# A minibinder against a phage tail assembly chaperone

The target was a phage tail assembly chaperone from Pseudomonadota: MNYKSLLKPNSAPTEIPALGQKVFVRRLSSTELDDYLKAIDRETDNDKLNVLGIELFLGALVNEDGSKPKKTDLPTVAELLAVHAPGDLKEAVMDVQRNSYGTLETARKN

The starting design was a 73-residue minibinder: SEKVERLRPKLEEHLEEARPKLIAAGTLSPEDIEFGLALVGARVDKFLEEKGDSVTEAEFEKAVATRLRVILN

Computed backbone of the complex, before any changes:
């Protein structure tokens, strides 16, 4: 039995609304989410916190078939900041996290 | 840990105080508000478990504020 087959990089893309359109996202790995959380815990500059979140969102975007988008097909952080309200960007960042974690909310109340 | 158990109610107070601020800001959906609060709670719980009785109230308040800042900002 070769359980290294569990390392196959694959999850079906999820279509979510973000920033005024439908986008496809992958589920971020445990390592990716942990690295993000450590980075934001260390960061004291609110502008840099926002950049880290937008980078997490961009890193979660995939094509409909699950393939990685071309770099030239992605907006930059600066381009997104120039166009979108802070609340809309915050919602997009939260939505890719929620898509990755699933349901956390009930565990905290017990 | 005795100290951690005394801090848990204070953590819940902070989360409950944040909820109306997030609602009033109107930027996050109700689902993302509850997810965000649950995530902060879980992250602070992990911090407290790692510190155990060595945690100070100042460290606890900073840990809560740091993690809430991301969703309240």
């Amino acid at each position: 039995m070769n359980y290294k087959s569990l390392l196959k990089p694959n999850s079906a893309p999820t279509e979510i609304p973000a920033l005024g359109q439908k986008v496809f996202v992958r589920r971020l790995s445990s390592t990716e989410l942990d690295d993000y959380l450590k980075a934001i815990d260390r960061e004291t500059d609110n502008d840099k916190l926002n950049v880290l979140g937008i980078e997490l969102f961009l890193g979660a975007l995939v094509n409909e078939d699950g393939s990685k988008p071309k770099k030239t097909d992605l907006p930059t952080v600066a381009e997104l900041l120039a166009v979108h309200a802070p609340g809309d960007l915050k919602e997009a960042v939260m939505d890719v996290q929620r898509n990755s974690y699933g349901t956390l909310e009930t565990a905290r109340k017990n | 840990s005795e100290k951690v158990e005394r801090l848990r109610p204070k953590l819940e107070e902070h989360l409950e105080e944040a909820r109306p601020k997030l609602i009033a800001a109107g930027t996050l959906s109700p689902e993302d508000i509850e997810f965000g609060l649950a995530l902060v709670g879980a992250r602070v719980d992990k911090f407290l478990e790692e510190k155990g009785d060595s945690v100070t109230e100042a460290e606890f308040e900073k840990a809560v504020a740091t993690r809430l800042r991301v969703i309240l900002n």

The site centred on the target helix running from G87 to Y101, where M94 lay among the charged residues K90, E91, D95 and R98. It was flanked by a target loop carrying L104 and R108, and by a helical patch around target I40 and D41. The binder met this surface mainly with helix 2, the loop preceding it, and helix 3. All structures, and the effect of every sequence change, were computed rather than measured.

## Helix 3 and the flanks of the site

When V70F was introduced into the starting design, predicted binding was essentially unchanged. The valine, in helix 3, lay against target I40, and the larger ring also reached target M94. Elsewhere, binder E31 lost its salt bridge to target R98. The extra reach brought no net benefit, and the mutation was not kept.

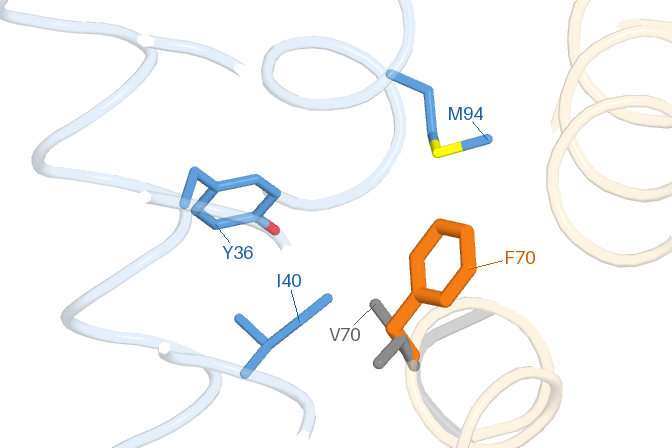
V70F beside target Y36, I40 and M94, with the old side chain in gray, the new one in orange and target residues in blue. Here and below, any dashes link polar atoms that lie close in one sampled model; some don't hold up in repeat predictions, and the text doesn't count them.

A38V, in helix 2, left modelled binding level with that of the starting design. The alanine touched target L104 and E105, whereas valine touched L104, A107 and R108. Binder E12 and D45 lost their salt bridges to target R108, as did E31 to target R98, which may have offset the new packing. Alanine was retained.

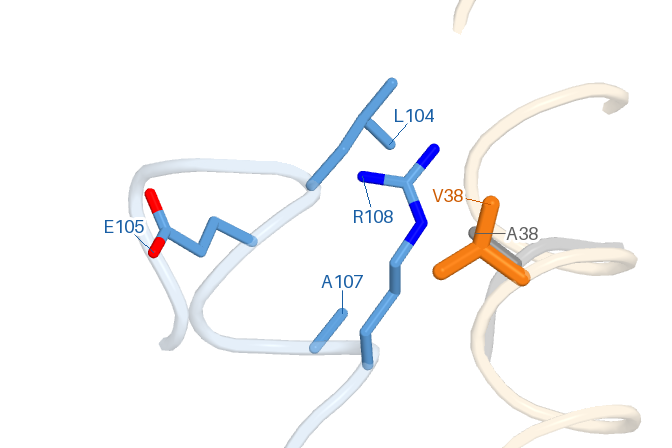
A38V with target L104, E105, A107 and R108.

With V70P/I71L, the binder was predicted to bind more strongly. Proline preserved the contact with target I40 and added L49, while leucine stayed against target M94 and gained a backbone hydrogen bond to K90. The end of helix 3 may have become better seated, although neither mutation was tested alone. This mutant became the best design so far.

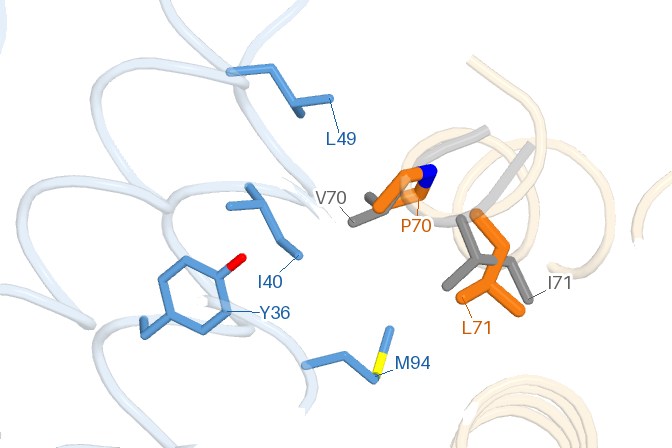
V70P/I71L with target Y36, I40, L49 and M94.

The computed effect of L28F/P70L, judged against that design, was neutral. In the loop, F28 added target M94 to the leucine's contacts with K90 and E91, and L70 touched the same residues as proline. Contacts with the target loop were gained, but the hydrogen bonds from binder L71 to target K90 and from binder N73 to target N46 disappeared. The pair was set aside.

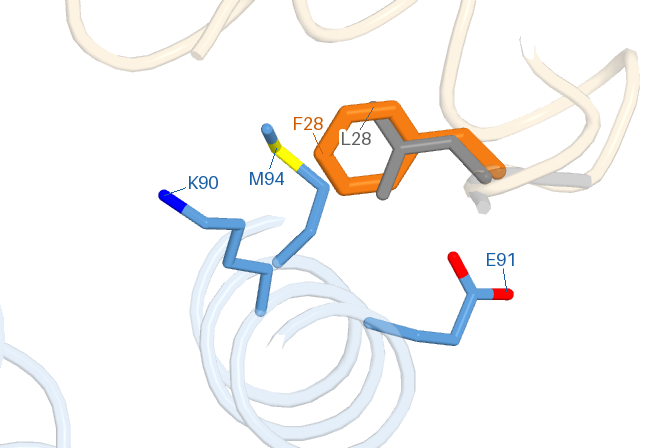
L28F with target K90, E91 and M94.

Carrying T27V/T66I, the binder improved in predicted binding, and both mutations were carried forward. Loop position 27 still rested on target G87, and position 66 in helix 3 on target D41. Binder P70 gained a backbone hydrogen bond to target K90, while N73 lost its packing against target N46. Nonpolar side chains cost less to withdraw from water than threonine does, which may have helped at either position.

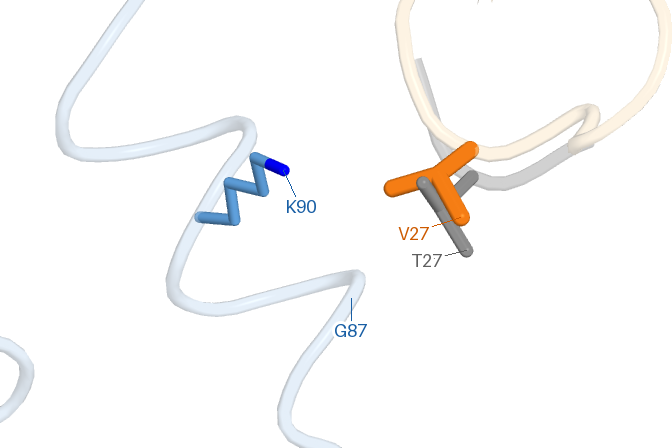
T27V with target G87 and K90.

Following K62Q, the target was expected to be bound about as well as by the best design so far. Neither side chain at this helix 3 position made a lasting contact with the target, so the charge probably mattered little to recognition. Lysine stayed.

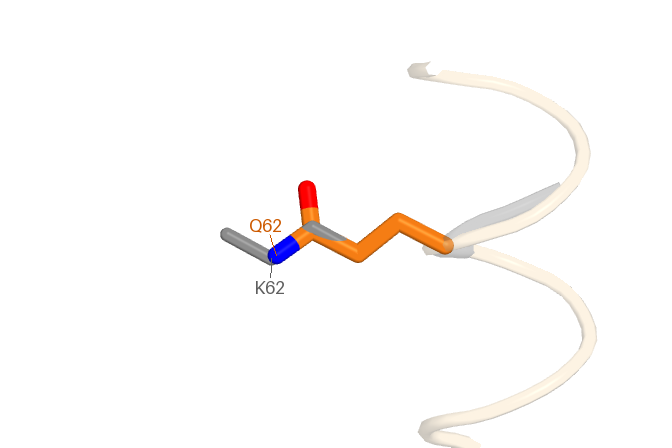
K62Q, with no target residue near enough to be drawn.

When P70L was introduced alone, predicted binding weakened, and proline was retained. Leucine kept the contact with target I40 and the backbone hydrogen bond to K90, and even added L49, so the contacts did not explain the loss. The same mutation had been tolerated alongside L28F in an earlier design, suggesting that its effect depended on the surrounding sequence.

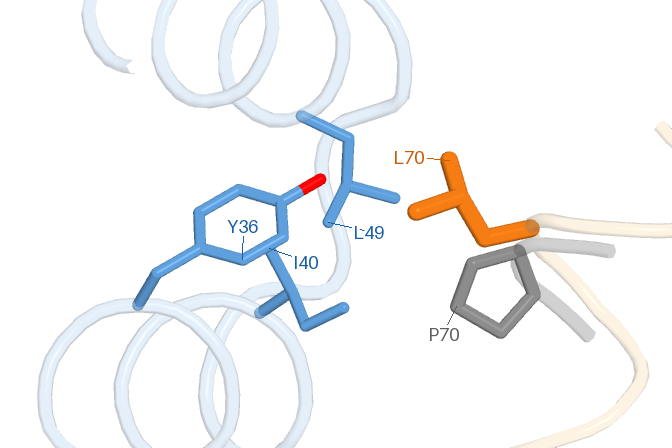
P70L with target Y36, I40 and L49.

## Helix 2 and the loop leading into it

G36R sent modelled binding far below that of the best design so far and was discarded. Glycine had only grazed target M94. Arginine pressed against it, while binder V27, L28 and P70 lost their contacts with target G87, E91 and I40, respectively. Such scattered losses suggested that the long side chain had wedged apart two closely fitting surfaces.

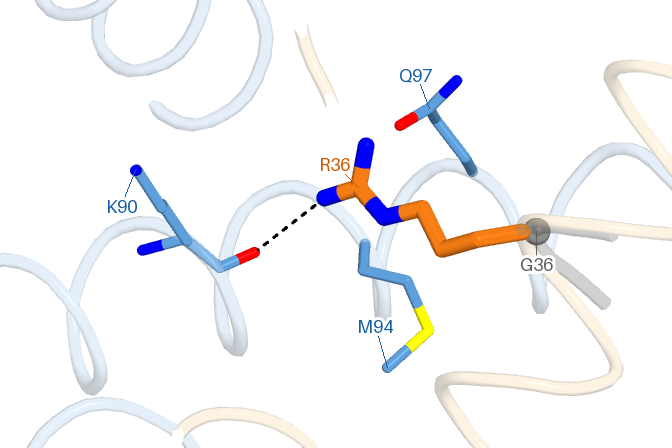
G36R with target K90, M94 and Q97.

The E34H mutant was predicted to bind about as strongly as the best design so far. Glutamate had only brushed target E105, and histidine found no stable partner, as might be expected at the rim of an interface. The mutation was not adopted.

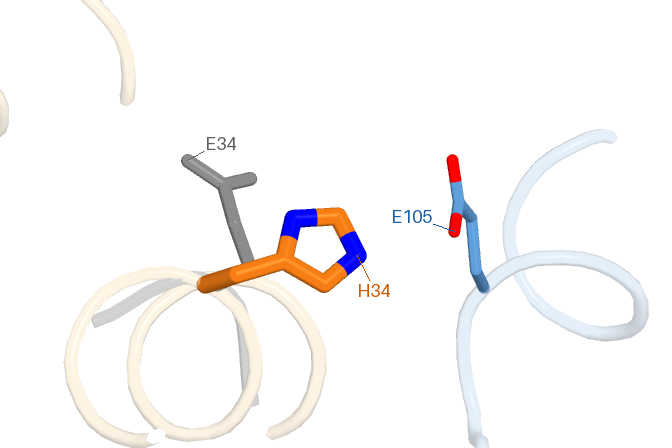
E34H with target E105.

The effect of V27F/R43Q on computed binding was a large reduction, and both were dropped. Phenylalanine spread from target G87 onto P86 and K90. In helix 2, Q43 still touched target L37 but lacked the arginine's salt bridge to D41. Helix 3 also rearranged its contacts, with binder L71 losing its hydrogen bond to target K90. The missing charge pair, crowding at the loop, or both could have been responsible.

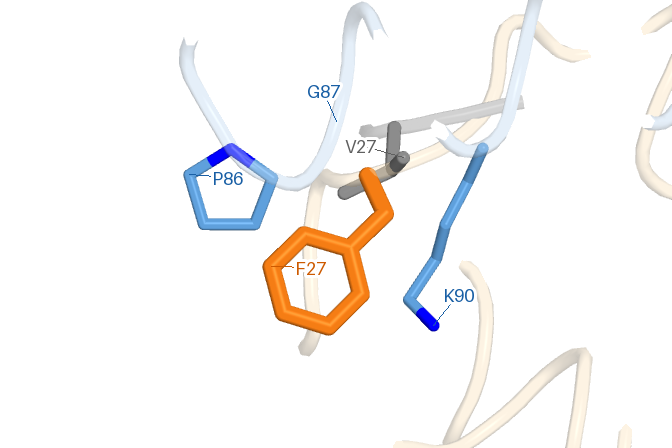
V27F with target P86, G87 and K90.

Carrying D32N, the binder surpassed the best design so far in predicted binding and took its place. The aspartate in helix 2 had formed a salt bridge with target R98, but it also sat close to the like charges of target E91 and D95. Asparagine hydrogen-bonded to E91, D95 and R98 alike and remained against M94. An amide is nearly the size of a carboxylate, but it is neutral and can both donate and accept hydrogen bonds. Turning repulsion into pairing apparently outweighed the lost salt bridge.

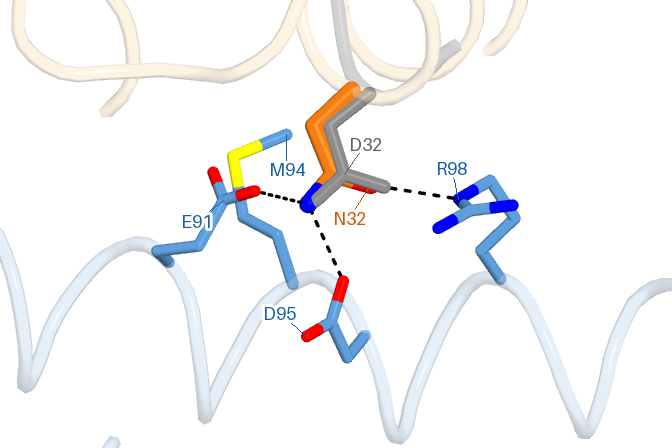
D32N with target E91, M94, D95 and R98.

## The C-terminus and helix 1

Following L28F/N73D, the target was predicted to be held about as well as before, and the pair was not kept. F28 added target E91 to the contacts with K90 and M94. The terminal aspartate exchanged hydrogen bonds to target N46 and K90 for a salt bridge with K90. Binder P70 and L71 lost their backbone hydrogen bonds to that lysine, so the new charge pair may merely have replaced what it displaced.

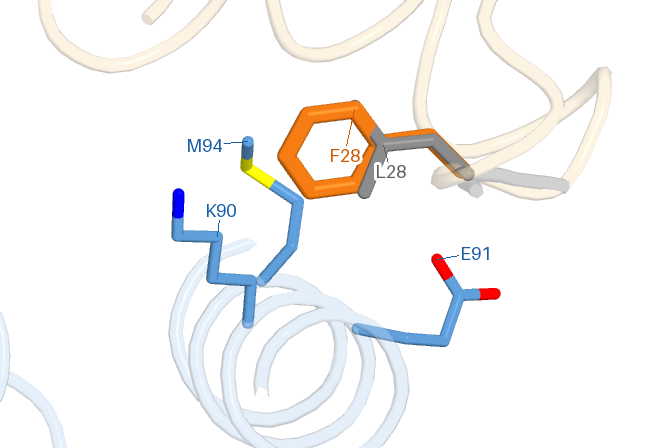
L28F with target K90, E91 and M94.

When E12Q was introduced into helix 1, computed binding hardly changed. The salt bridge to target R108 gave way to packing against that residue and a hydrogen bond to its backbone, while binder R67 gained a salt bridge to target D41. The charge at position 12 thus seemed dispensable, though glutamate remained in the design.

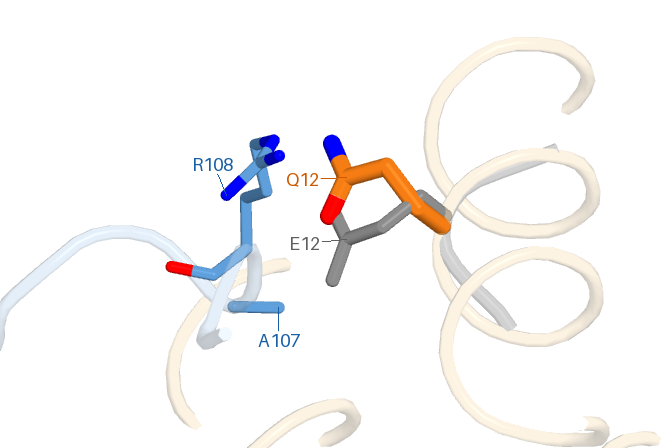
E12Q with target A107 and R108.

## The centre of the interface and its rim

F35N/R67E lowered predicted binding sharply relative to the best design so far and was rejected. From helix 2, F35 had nestled among target M94, Q97, R98, Y101 and L104. Asparagine reached only M94 and R98, hydrogen-bonding to the latter, and the whole binder shifted on the target. In helix 3, position 67 traded a glancing contact with target D41 for one with L37. Loss of the ring's nonpolar surface was a plausible cause, but a new negative charge near target D41 could also have contributed.

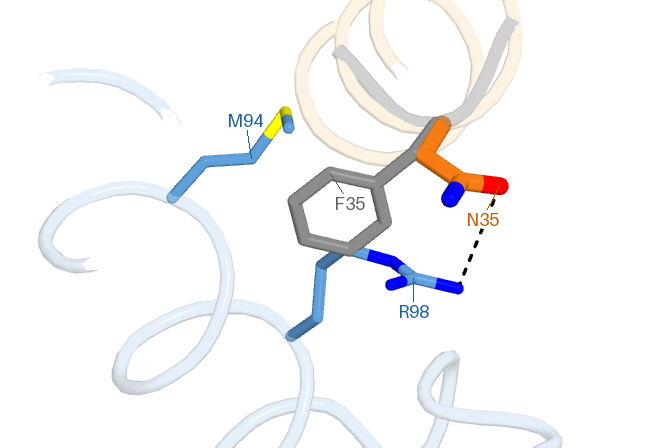
F35N with target M94 and R98, the old binder superimposed on the new pose.

Carrying G41R/A42D in helix 2, the binder was essentially unchanged in modelled binding. Where glycine had skimmed target R108, arginine placed a like charge beside it. Aspartate gave up the alanine's packing against R108, and the salt bridge from binder D45 was lost too. These changes cost surprisingly little, perhaps because this end of the target loop contributed only weakly. Neither mutation was kept.

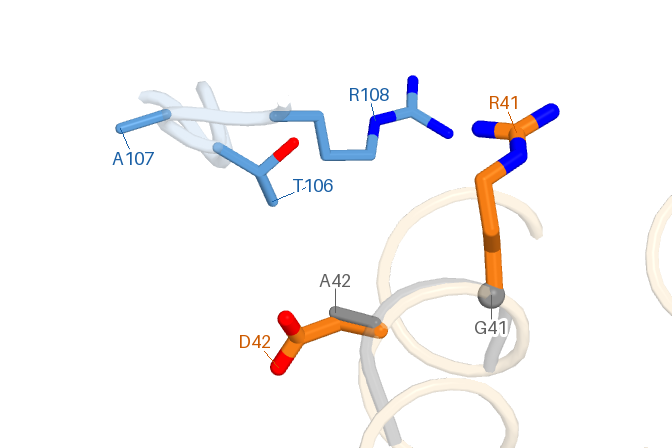
G41R/A42D with target T106, A107 and R108.

With V27T/I66R, the binder was expected to bind about as strongly as the best design so far, which stayed in place. The two positions still touched target G87 and D41, respectively. Binder R67 gained a salt bridge to target D41, and F35 lost contact with target M94. Nonpolar residues at 27 and 66 were therefore not strictly needed, although opposing effects of the two mutations could have cancelled.

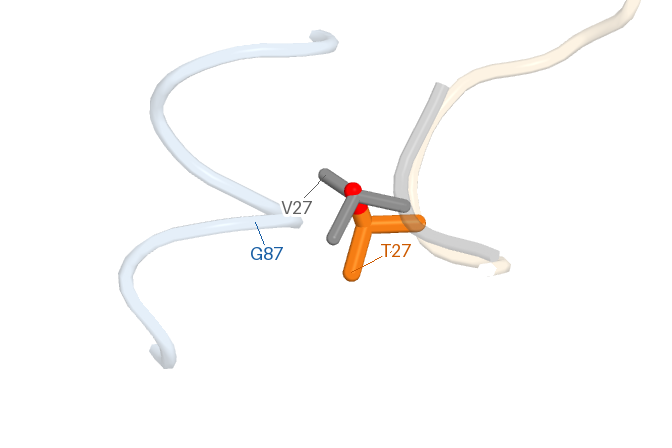
V27T with target G87.

The predicted effect of E31Q was neutral, and it was not adopted. Near the start of helix 2, glutamate made only marginal contact with target R98, and glutamine was similarly loose against R98 and E105. This agreed with the earlier mutants that had lost the E31 salt bridge without an evident penalty.

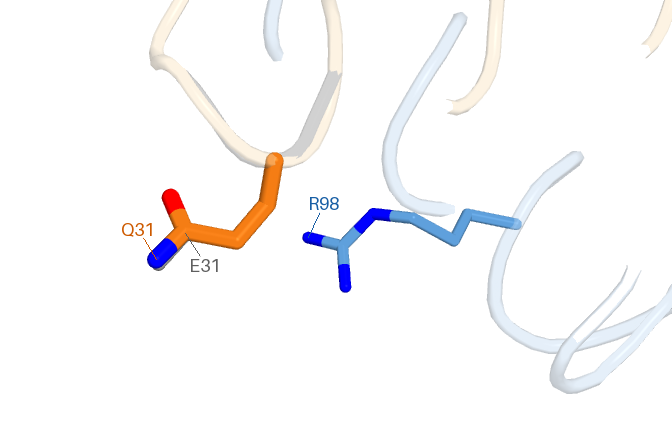
E31Q with target R98.

Following F35M, modelled binding matched that of the best design so far, and phenylalanine was retained. Methionine kept the contacts with target M94, R98, Y101 and L104, and exchanged Q97 for A107. A flexible nonpolar chain could apparently cover much the same surface as the ring, suggesting that size and hydrophobicity mattered more here than aromaticity.

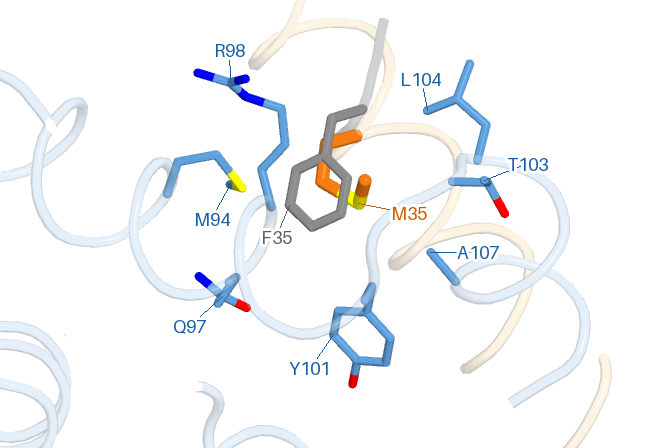
F35M with target M94, Q97, R98, Y101, T103, L104 and A107.

## The interface as a whole

The best design overall carried T27V/D32N/T66I/V70P/I71L. It was predicted to bind far better than the starting design, and its interface was modelled with confidence.

Its sequence was: SEKVERLRPKLEEHLEEARPKLIAAGVLSPENIEFGLALVGARVDKFLEEKGDSVTEAEFEKAVAIRLRPLLN

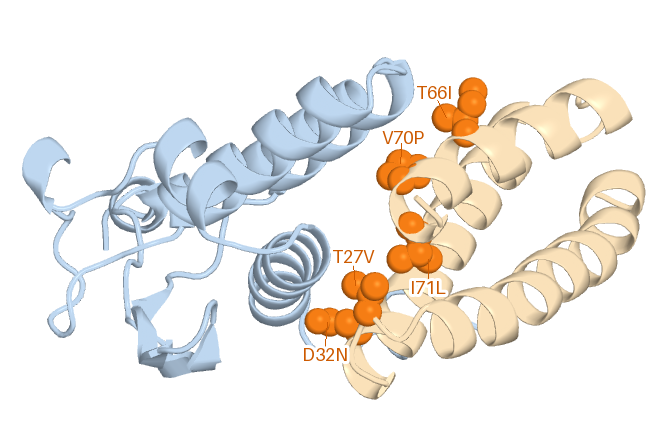
The final complex, with the target in pale blue, the binder in pale orange and the side chains that differ from the start as orange spheres.

The predictions favored a binder whose helix 2 fitted closely against the surface around target M94. This meant a large nonpolar side chain at position 35, either phenylalanine or methionine, and glycine rather than a bulky residue at 36. At position 32 they favored a neutral amide able to pair with target E91, D95 and R98, the only improvement traced to a single mutation.

Around this core, they favored P70 with L71, packed against target I40 and M94 with their backbone hydrogen-bonded to K90. V27 and I66 helped as a pair, although threonine and arginine later served about as well. Binder R43 remained paired with target D41, and S29 with target E91. Binder positions 12, 31, 34, 38, 41, 42 and 62 tolerated the substitutions tried, without gain.

The changes to avoid, on these predictions, were arginine at 36, leucine alone in place of P70, a large ring at 27 combined with loss of the R43 charge, and a small polar residue at 35 combined with an acid at 67. Added contacts were an unreliable guide, and a side chain was better judged by how it suited all its neighbours and by what it displaced elsewhere.